# Minibinder variants against an ArsR/SmtB family transcription factor

The binder covers a surface that runs from the target's helices onto neighboring strands and loops, with small and nonpolar side chains lying among charged ones. The target is an ArsR/SmtB family metalloregulator transcription factor from Pseudomonadota, and the binder is an 86-residue helical minibinder.

Target sequence: MAENAAQAAAFLKALSHQGRLMILCHLSNGERSVGELEGLLDMRQAAVSQMLARLREEGFVTNRRDGKVIYYRLKDENVSQVIGLLYKLFCEGQPAG

Starting binder: PNPNEPLTEAEIEARIQRIFEMGVEIYREYEADGITYLTEEQLEVFFEMTWDRVTEPLSEANADVLFEAGLERFKEMMRAYLAARQ

Predicted complex (target, then binder):
């Protein structure tokens, strides 16, 4: 019980940052290159690097290289389900145009 | 340059040097924020953030050679740079 609670708390703590959530939301729609993420976020390189490094260290994202392109993706289904739930709770309740 | 011709050692070294210089630029922002230590993950992300600029217009084969030769070299160069500043 205590070990599971500590793991869940660390998971939620890593998510408690707007920029990191934005990265995870973009990745929930599919793999993105580092360049695509930089363009989507429109933030300083240092900020993007800190957020990606933190997400990699915490096990939220992984990468792969396909020739010349390095792609990031969500690490596993657990991450995808949490991001999907957050989207449902905060975004799907809005009237669509 | 012909993207299908194998990279020479000099061309590899020049691209690694460019990656290092761009990594130092990112590090200067960290330093301005009071951060003087880089983790292994941060070094790898630095390398990845410069990748597009260094691999264009390389073939996939040349990109593989550069990646295999460059990642650990870049991390060593950055670590030496940080150590020299202490």
């Amino acid at each position: 019980m205590a070990e599971n609670a500590a793991q869940a708390a660390a998971f939620l703590k890593a998510l408690s940052h707007q920029g990191r959530l934005m990265i995870l939301c973009h990745l929930s729609n599919g793999e993105r290159s580092v360049g695509e993420l930089e363009g989507l976020l429109d933030m300083r390189q240092a900020a993007v690097s800190q957020m990606l490094a933190r997400l990699r260290e915490e096990g939220f994202v992984t990468n792969r290289r396909d020739g010349k392109v390095i792609y990031y993706r969500l690490k596993d289904e657990n991450v995808s389900q949490v991001i999907g739930l957050l989207y449902k709770l905060f975004c799907e309740g809005q009237p669509a145009g | 340059p012909n993207p299908n011709e194998p990279l020479t050692e000099a061309e590899i070294e020049a691209r690694i040097q460019r990656i290092f210089e761009m990594g130092v630029e990112i590090y200067r922002e960290y330093e301005a924020d009071g951060i003087t230590y880089l983790t292994e993950e941060q070094l790898e992300v630095f390398f990845e953030m410069t990748w597009d600029r260094v691999t264009e217009p390389l073939s996939e084969a040349n990109a593989d050679v550069l990646f295999e030769a460059g990642l650990e070299r870049f991390k060593e160069m950055m670590r030496a740079y940080l150590a020299a500043r202490q």

All structures and effects on binding are computed, and none is measured. Each mutant is built on and compared with the reference, the best design so far, which is initially the starting binder.

## M49K

Should M49K be adopted, the target is predicted to be held far more weakly. Met49, in binder helix 2, nestles among target Val34, Glu38, Gln45, Val48 and Ser49. With lysine, the binder cannot be placed reliably. Burying a charge here probably costs more than target Glu38 can repay.

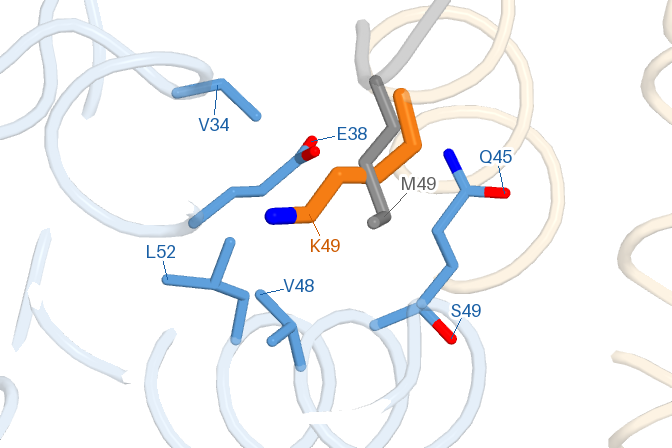
M49K laid onto the reference pose near target Val34, Glu38 and Val48, with the old side chain gray, the new one orange and target residues blue. Throughout, dashed lines are the polar contacts of just the one model drawn; only those that persist from model to model count as bonds in the text.

## E29I

The E29I mutant is expected to bind far less tightly than the reference. Glu29, in binder helix 1, forms a salt bridge with target Arg44 and a hydrogen bond to the target's Ala46 backbone. An isoleucine side chain can do neither, which may explain why no convincing complex emerges.

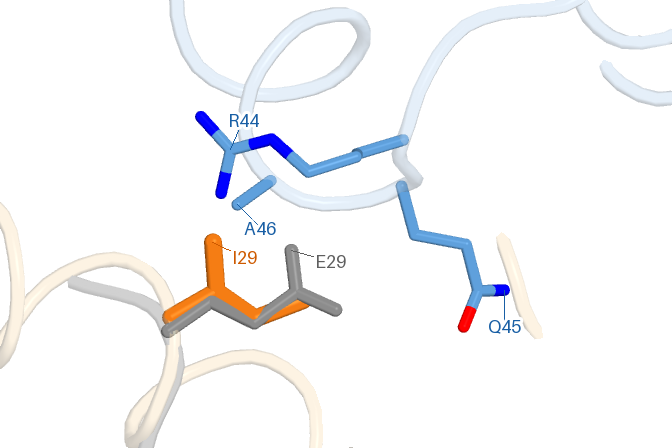
E29I laid onto the reference pose beside target Arg44, Gln45 and Ala46.

## Y30V/E41Y/E60D

Y30V/E41Y/E60D has little predicted effect on binding and is not kept. Binder Val30 still touches target Ala46 but loses Ser49 and Gln50, while binder Ile35 picks up the latter. In helix 2, Tyr41 lies against target Ala53, Arg56 and Glu57 without the old salt bridge. In helix 3, Asp60 stays against target Gly67. The lost polar bonds seem dispensable, though the edits could offset each other.

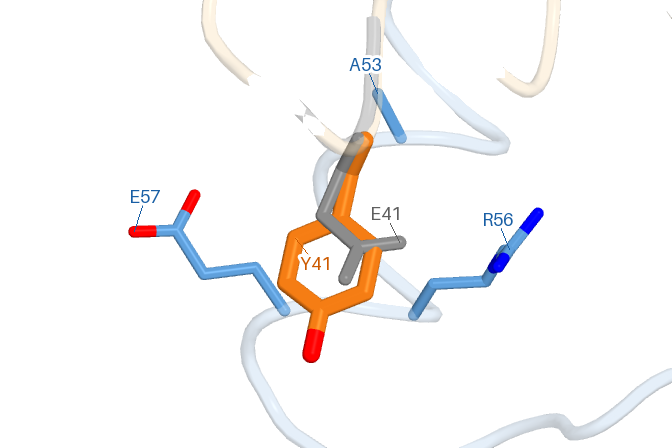
E41Y with target Ala53, Arg56 and Glu57.

## V45F

The change V45F makes the modelled hold on the target far looser. Val45, in binder helix 2, fits against target Ser49, Leu52 and Ala53. The mutant finds no dependable binding position, suggesting that the ring is too bulky for this closely packed spot.

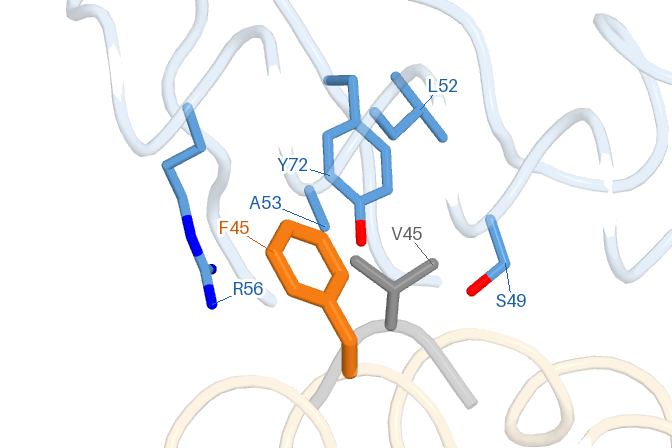
V45F with target Ser49, Leu52, Ala53, Arg56 and Tyr72.

## T39F/V45A/E48R

Judged against the reference, T39F/V45A/E48R has a far looser predicted hold. Before the edits, binder Thr39 hydrogen-bonds from a loop to target Glu57, and binder Glu48 pairs with target Arg56 while hydrogen-bonding to Asn63 and Tyr72. The mutant's placement is uncertain. Repulsion from target Arg56, reduced packing at binder position 45 and lost hydrogen bonds could all contribute.

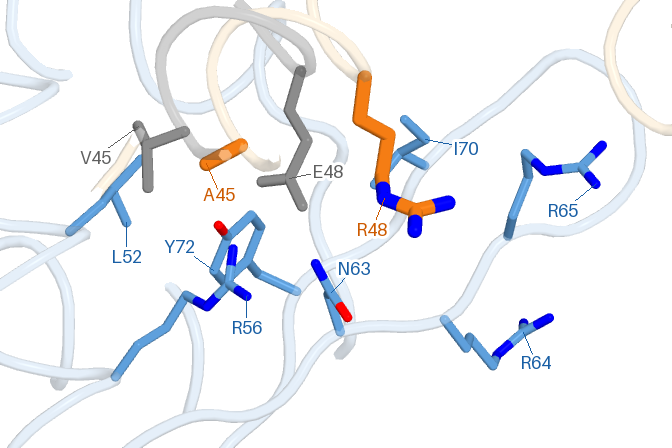
E48R and V45A laid onto the reference pose near target Leu52, Arg56, Asn63 and Tyr72.

## Q42R/D52E/A63S

Given Q42R/D52E/A63S, predicted binding drops. In binder helix 2, Arg42 keeps the contact with target Ala53, and the longer Glu52 reaches target Val34, Val69 and the Ile70 backbone. Binder residue 63 shifts from target Lys68 to Gly67. Despite some added contacts, binder Glu29 and Leu58 lose hydrogen bonds and binder Trp51 leaves target Arg65. These losses may outweigh the gains, but no single edit can be blamed.

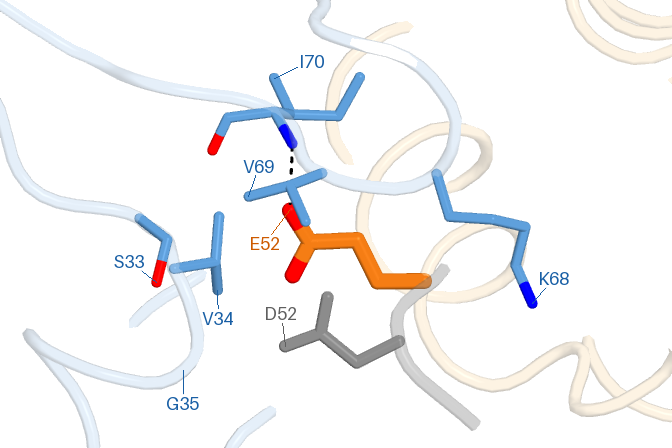
D52E with target Val34, Lys68, Val69 and Ile70.

## W51Y

With W51Y adopted, the target is predicted to be held more tightly, and this mutant becomes the reference. Late in binder helix 2, either ring rests on target Arg65, Lys68 and Ile70, but the hydrogen bond moves from the backbone of Lys68 to that of Gly67. Binder Arg53 also gains a salt bridge with target Glu38. The smaller ring may let the helix seat better.

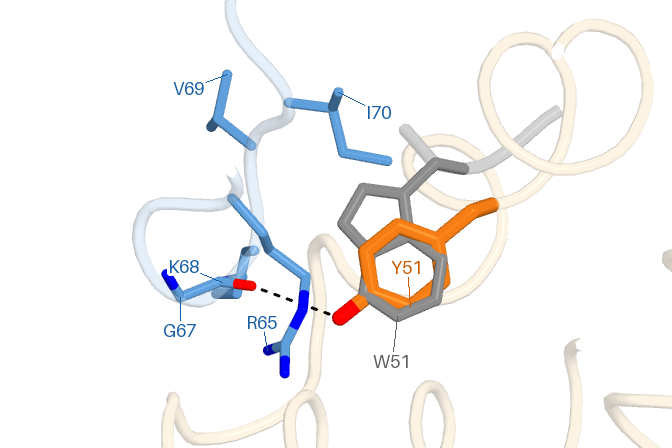
W51Y with target Arg65, Gly67, Lys68 and Ile70.

## F46I

The F46I mutant is expected to bind more tightly than the reference, and the edit is carried forward. Phe46, in binder helix 2, presses on target Ser49, which isoleucine only grazes. Binder Asp52 now meets target Val34, while binder Tyr51 leaves target Lys68. The contacts do not clearly explain the gain, though less bulk may ease the fit.

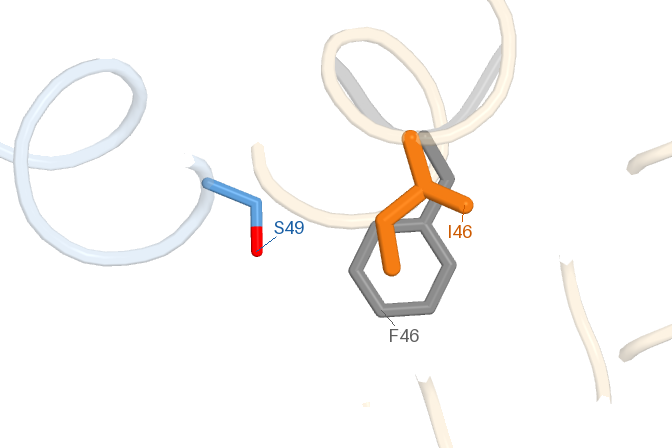
F46I beside target Ser49.

## I26M/E48F/E60L

I26M/E48F/E60L is computed to be strongly unfavorable for binding. In the reference, binder Ile26 covers target Gln45 and Ala46, and binder Glu60 sits near the like-charged target Asp66. The mutant yields no trustworthy complex. Phenylalanine cannot reproduce binder Glu48's bonds to target Arg56, Asn63 and Tyr72, a plausible cause that this mutant does not isolate.

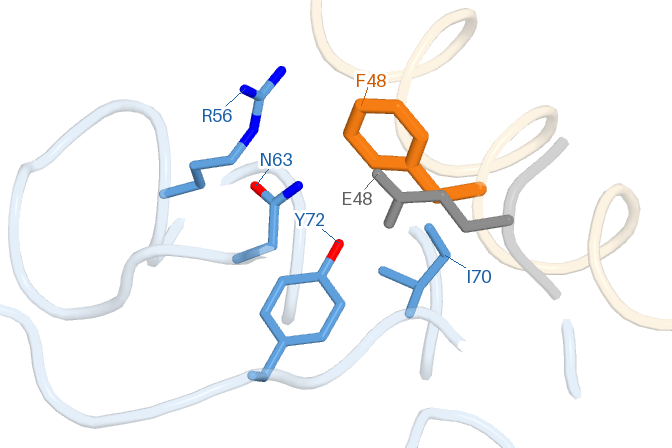
E48F with target Arg56, Asn63, Ile70 and Tyr72.

## V24I/E41A/D52A

The change V24I/E41A/D52A leaves the modelled hold about the same, so the reference stands. Binder residue 24 has no lasting target contact in either form. Binder Ala41 keeps touching target Ala53 and Glu57 but gives up the Arg56 salt bridge, which again looks dispensable. Binder Ala52 loses target Val34, while binder Tyr51 regains target Lys68.

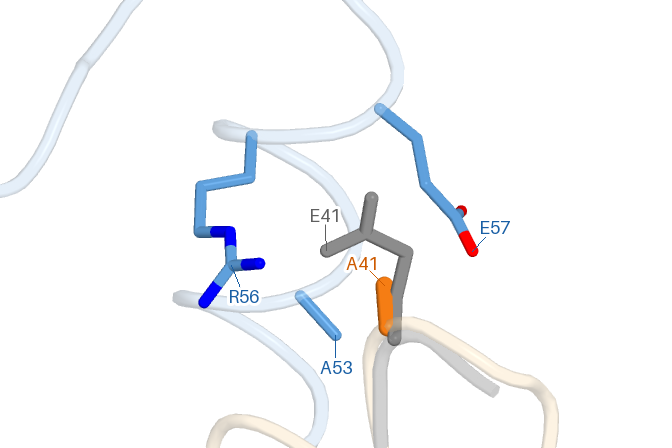
E41A with target Ala53, Arg56 and Glu57.

## E29Q

Judged against the reference, E29Q's predicted hold is neither firmer nor looser, and the edit is not kept. Binder Glu29 has no salt bridge in this reference, and glutamine preserves its hydrogen bonds to the target backbone at Gln45 and Ala46. Set beside E29I, this suggests that hydrogen bonding matters more here than negative charge.

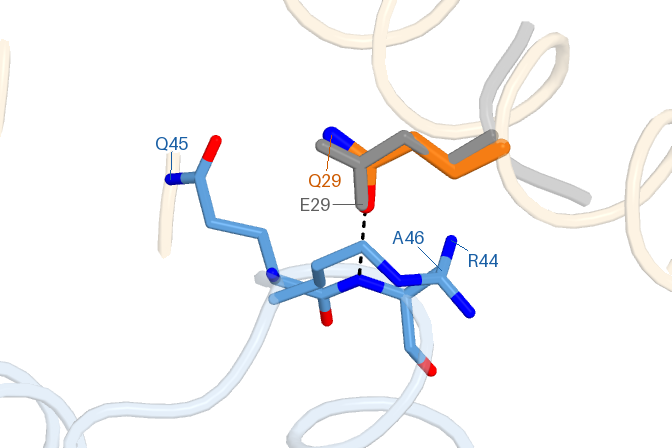
E29Q with target Arg44, Gln45 and Ala46.

## I46T

Given I46T, computed binding drops. Binder Thr46 adds a hydrogen bond to target Ser49, and binder Tyr30 gains contacts, but binder Glu68 loses a salt bridge with target Arg65. A new hydrogen bond need not repay the cost of stripping water from a hydroxyl. Since isoleucine outranks both threonine and phenylalanine, a medium nonpolar side chain seems to suit this position.

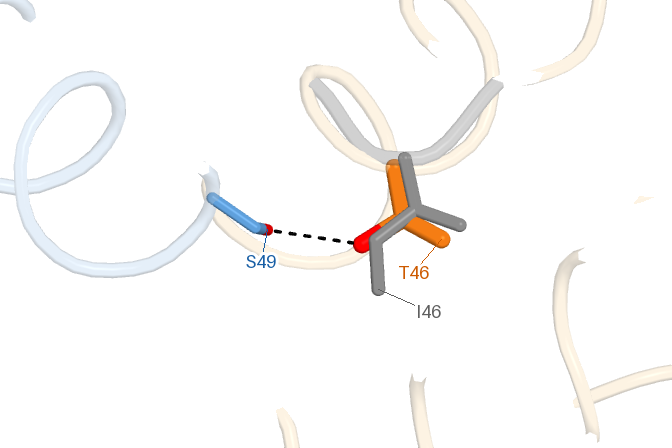
I46T beside target Ser49.

## Y51F

Should Y51F be adopted, the target is predicted to be held about equally tightly, so the reference is unchanged. Binder Phe51 stays on target Ile70, trades Arg65 for Lys68 and cannot hydrogen-bond to Gly67. The backbone of binder Leu58 also releases target Lys68. Tyrosine's advantage over tryptophan thus probably lies in ring size more than in the hydroxyl.

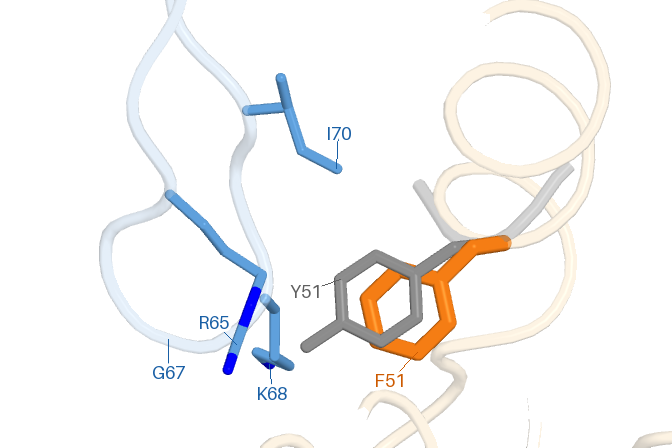
Y51F with target Arg65, Gly67, Lys68 and Ile70.

## R53E

The R53E mutant is expected to bind less tightly than the reference. Arg53, in binder helix 2, forms a salt bridge with target Glu38, and the edit leaves like charges side by side. That repulsion is the likely cause, although the pairing of binder Glu68 with target Arg65 is lost too.

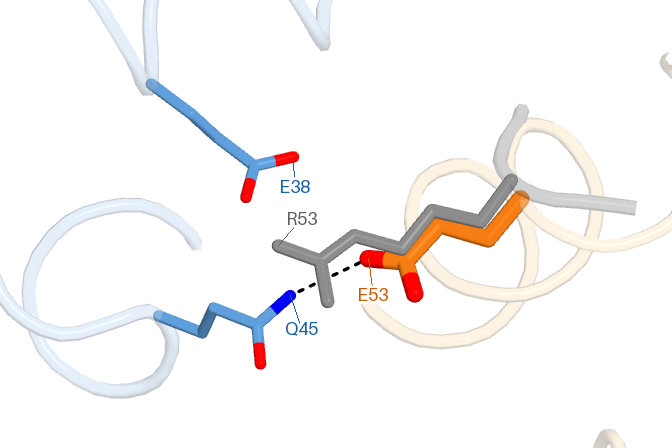
R53E with target Glu38 and Gln45.

## M22E/Y51F/D52S

M22E/Y51F/D52S is computed to be favorable for binding, and all three edits enter the reference. Residue 22, in binder helix 1, makes no steady target contact before or after. Binder Phe51 lies on target Lys68 and Ile70, and binder Ser52 only brushes target Val34 and Lys68. Binder Arg53 gains a hydrogen bond to target Gln45, and the backbone bond to target Lys68 passes from binder Leu58 to Val54. Y51F alone is neutral, so the gain presumably involves the other edits or the combination.

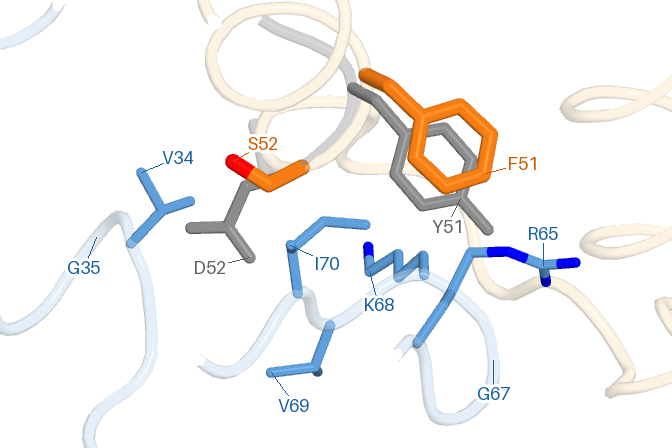
Y51F and D52S with target Val34, Arg65, Lys68 and Ile70.

## E29R/E41L/E56P

The change E29R/E41L/E56P makes the modelled hold far looser. Binder Arg29 loses the hydrogen bonds to the target backbone and brings positive charge near target Arg44. Binder Leu41 gives up the salt bridge with target Arg56, and Pro56, in a binder loop, has no lasting contact. Earlier tolerance at position 41 points toward E29R, though proline could also distort the loop.

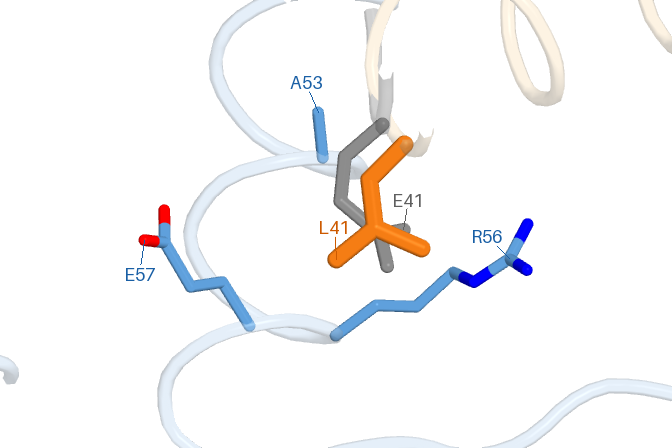
E41L with target Ala53, Arg56 and Glu57.

## E56Y

Judged against the reference, E56Y's predicted hold is about as firm, and the edit is not kept. Glutamate and tyrosine alike only skim target Lys68 from the binder loop, so this side chain probably contributes little.

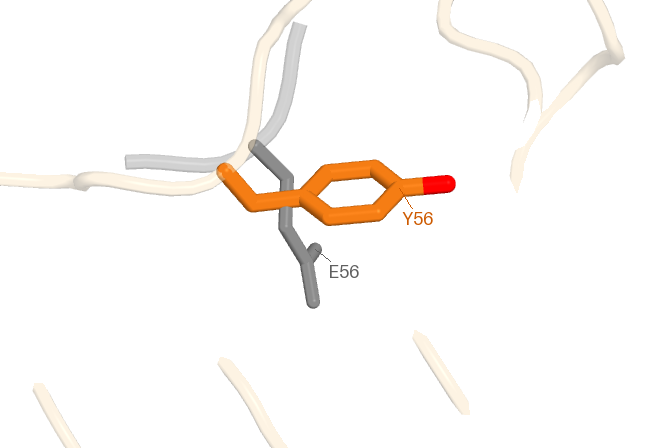
E56Y, with no target residue close enough to be drawn.

## The final design

The best design overall carries M22E/F46I/W51F/D52S relative to the start. It is predicted to bind far better than the starting binder, and its interface is modelled with confidence.

Final binder: PNPNEPLTEAEIEARIQRIFEEGVEIYREYEADGITYLTEEQLEVIFEMTFSRVTEPLSEANADVLFEAGLERFKEMMRAYLAARQ

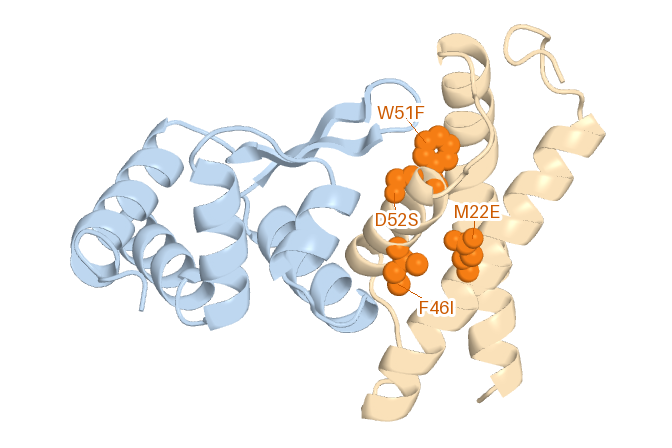
The final complex, with the target pale blue, the binder pale orange and side chains that differ from the start as orange spheres.

## What this target wants

The predictions favor a snug nonpolar center on binder helix 2: compact Val45 against target Leu52 and Ala53, and flexible, uncharged Met49 against target Val48 and its neighbors. Nearby, they favor isoleucine at binder position 46 and a single aromatic ring at binder position 51, over target Ile70.

Around this center, they favor glutamate or glutamine at binder position 29 to bond with the target backbone, and binder Arg53 opposite target Glu38. Binder Glu48 appears worth keeping for its bonds to target Arg56, Asn63 and Tyr72, although the evidence for it, as for binder Glu22 and Ser52, comes only from combined edits. Binder positions 30, 41, 56 and 60 tolerate at least some substitution.

In the binder, the predictions disfavor lysine at 49, a bulky ring at 45, isoleucine at 29, threonine at 46 and an acid at 53. Arginine facing target Arg44 or Arg56 is probably best avoided as well.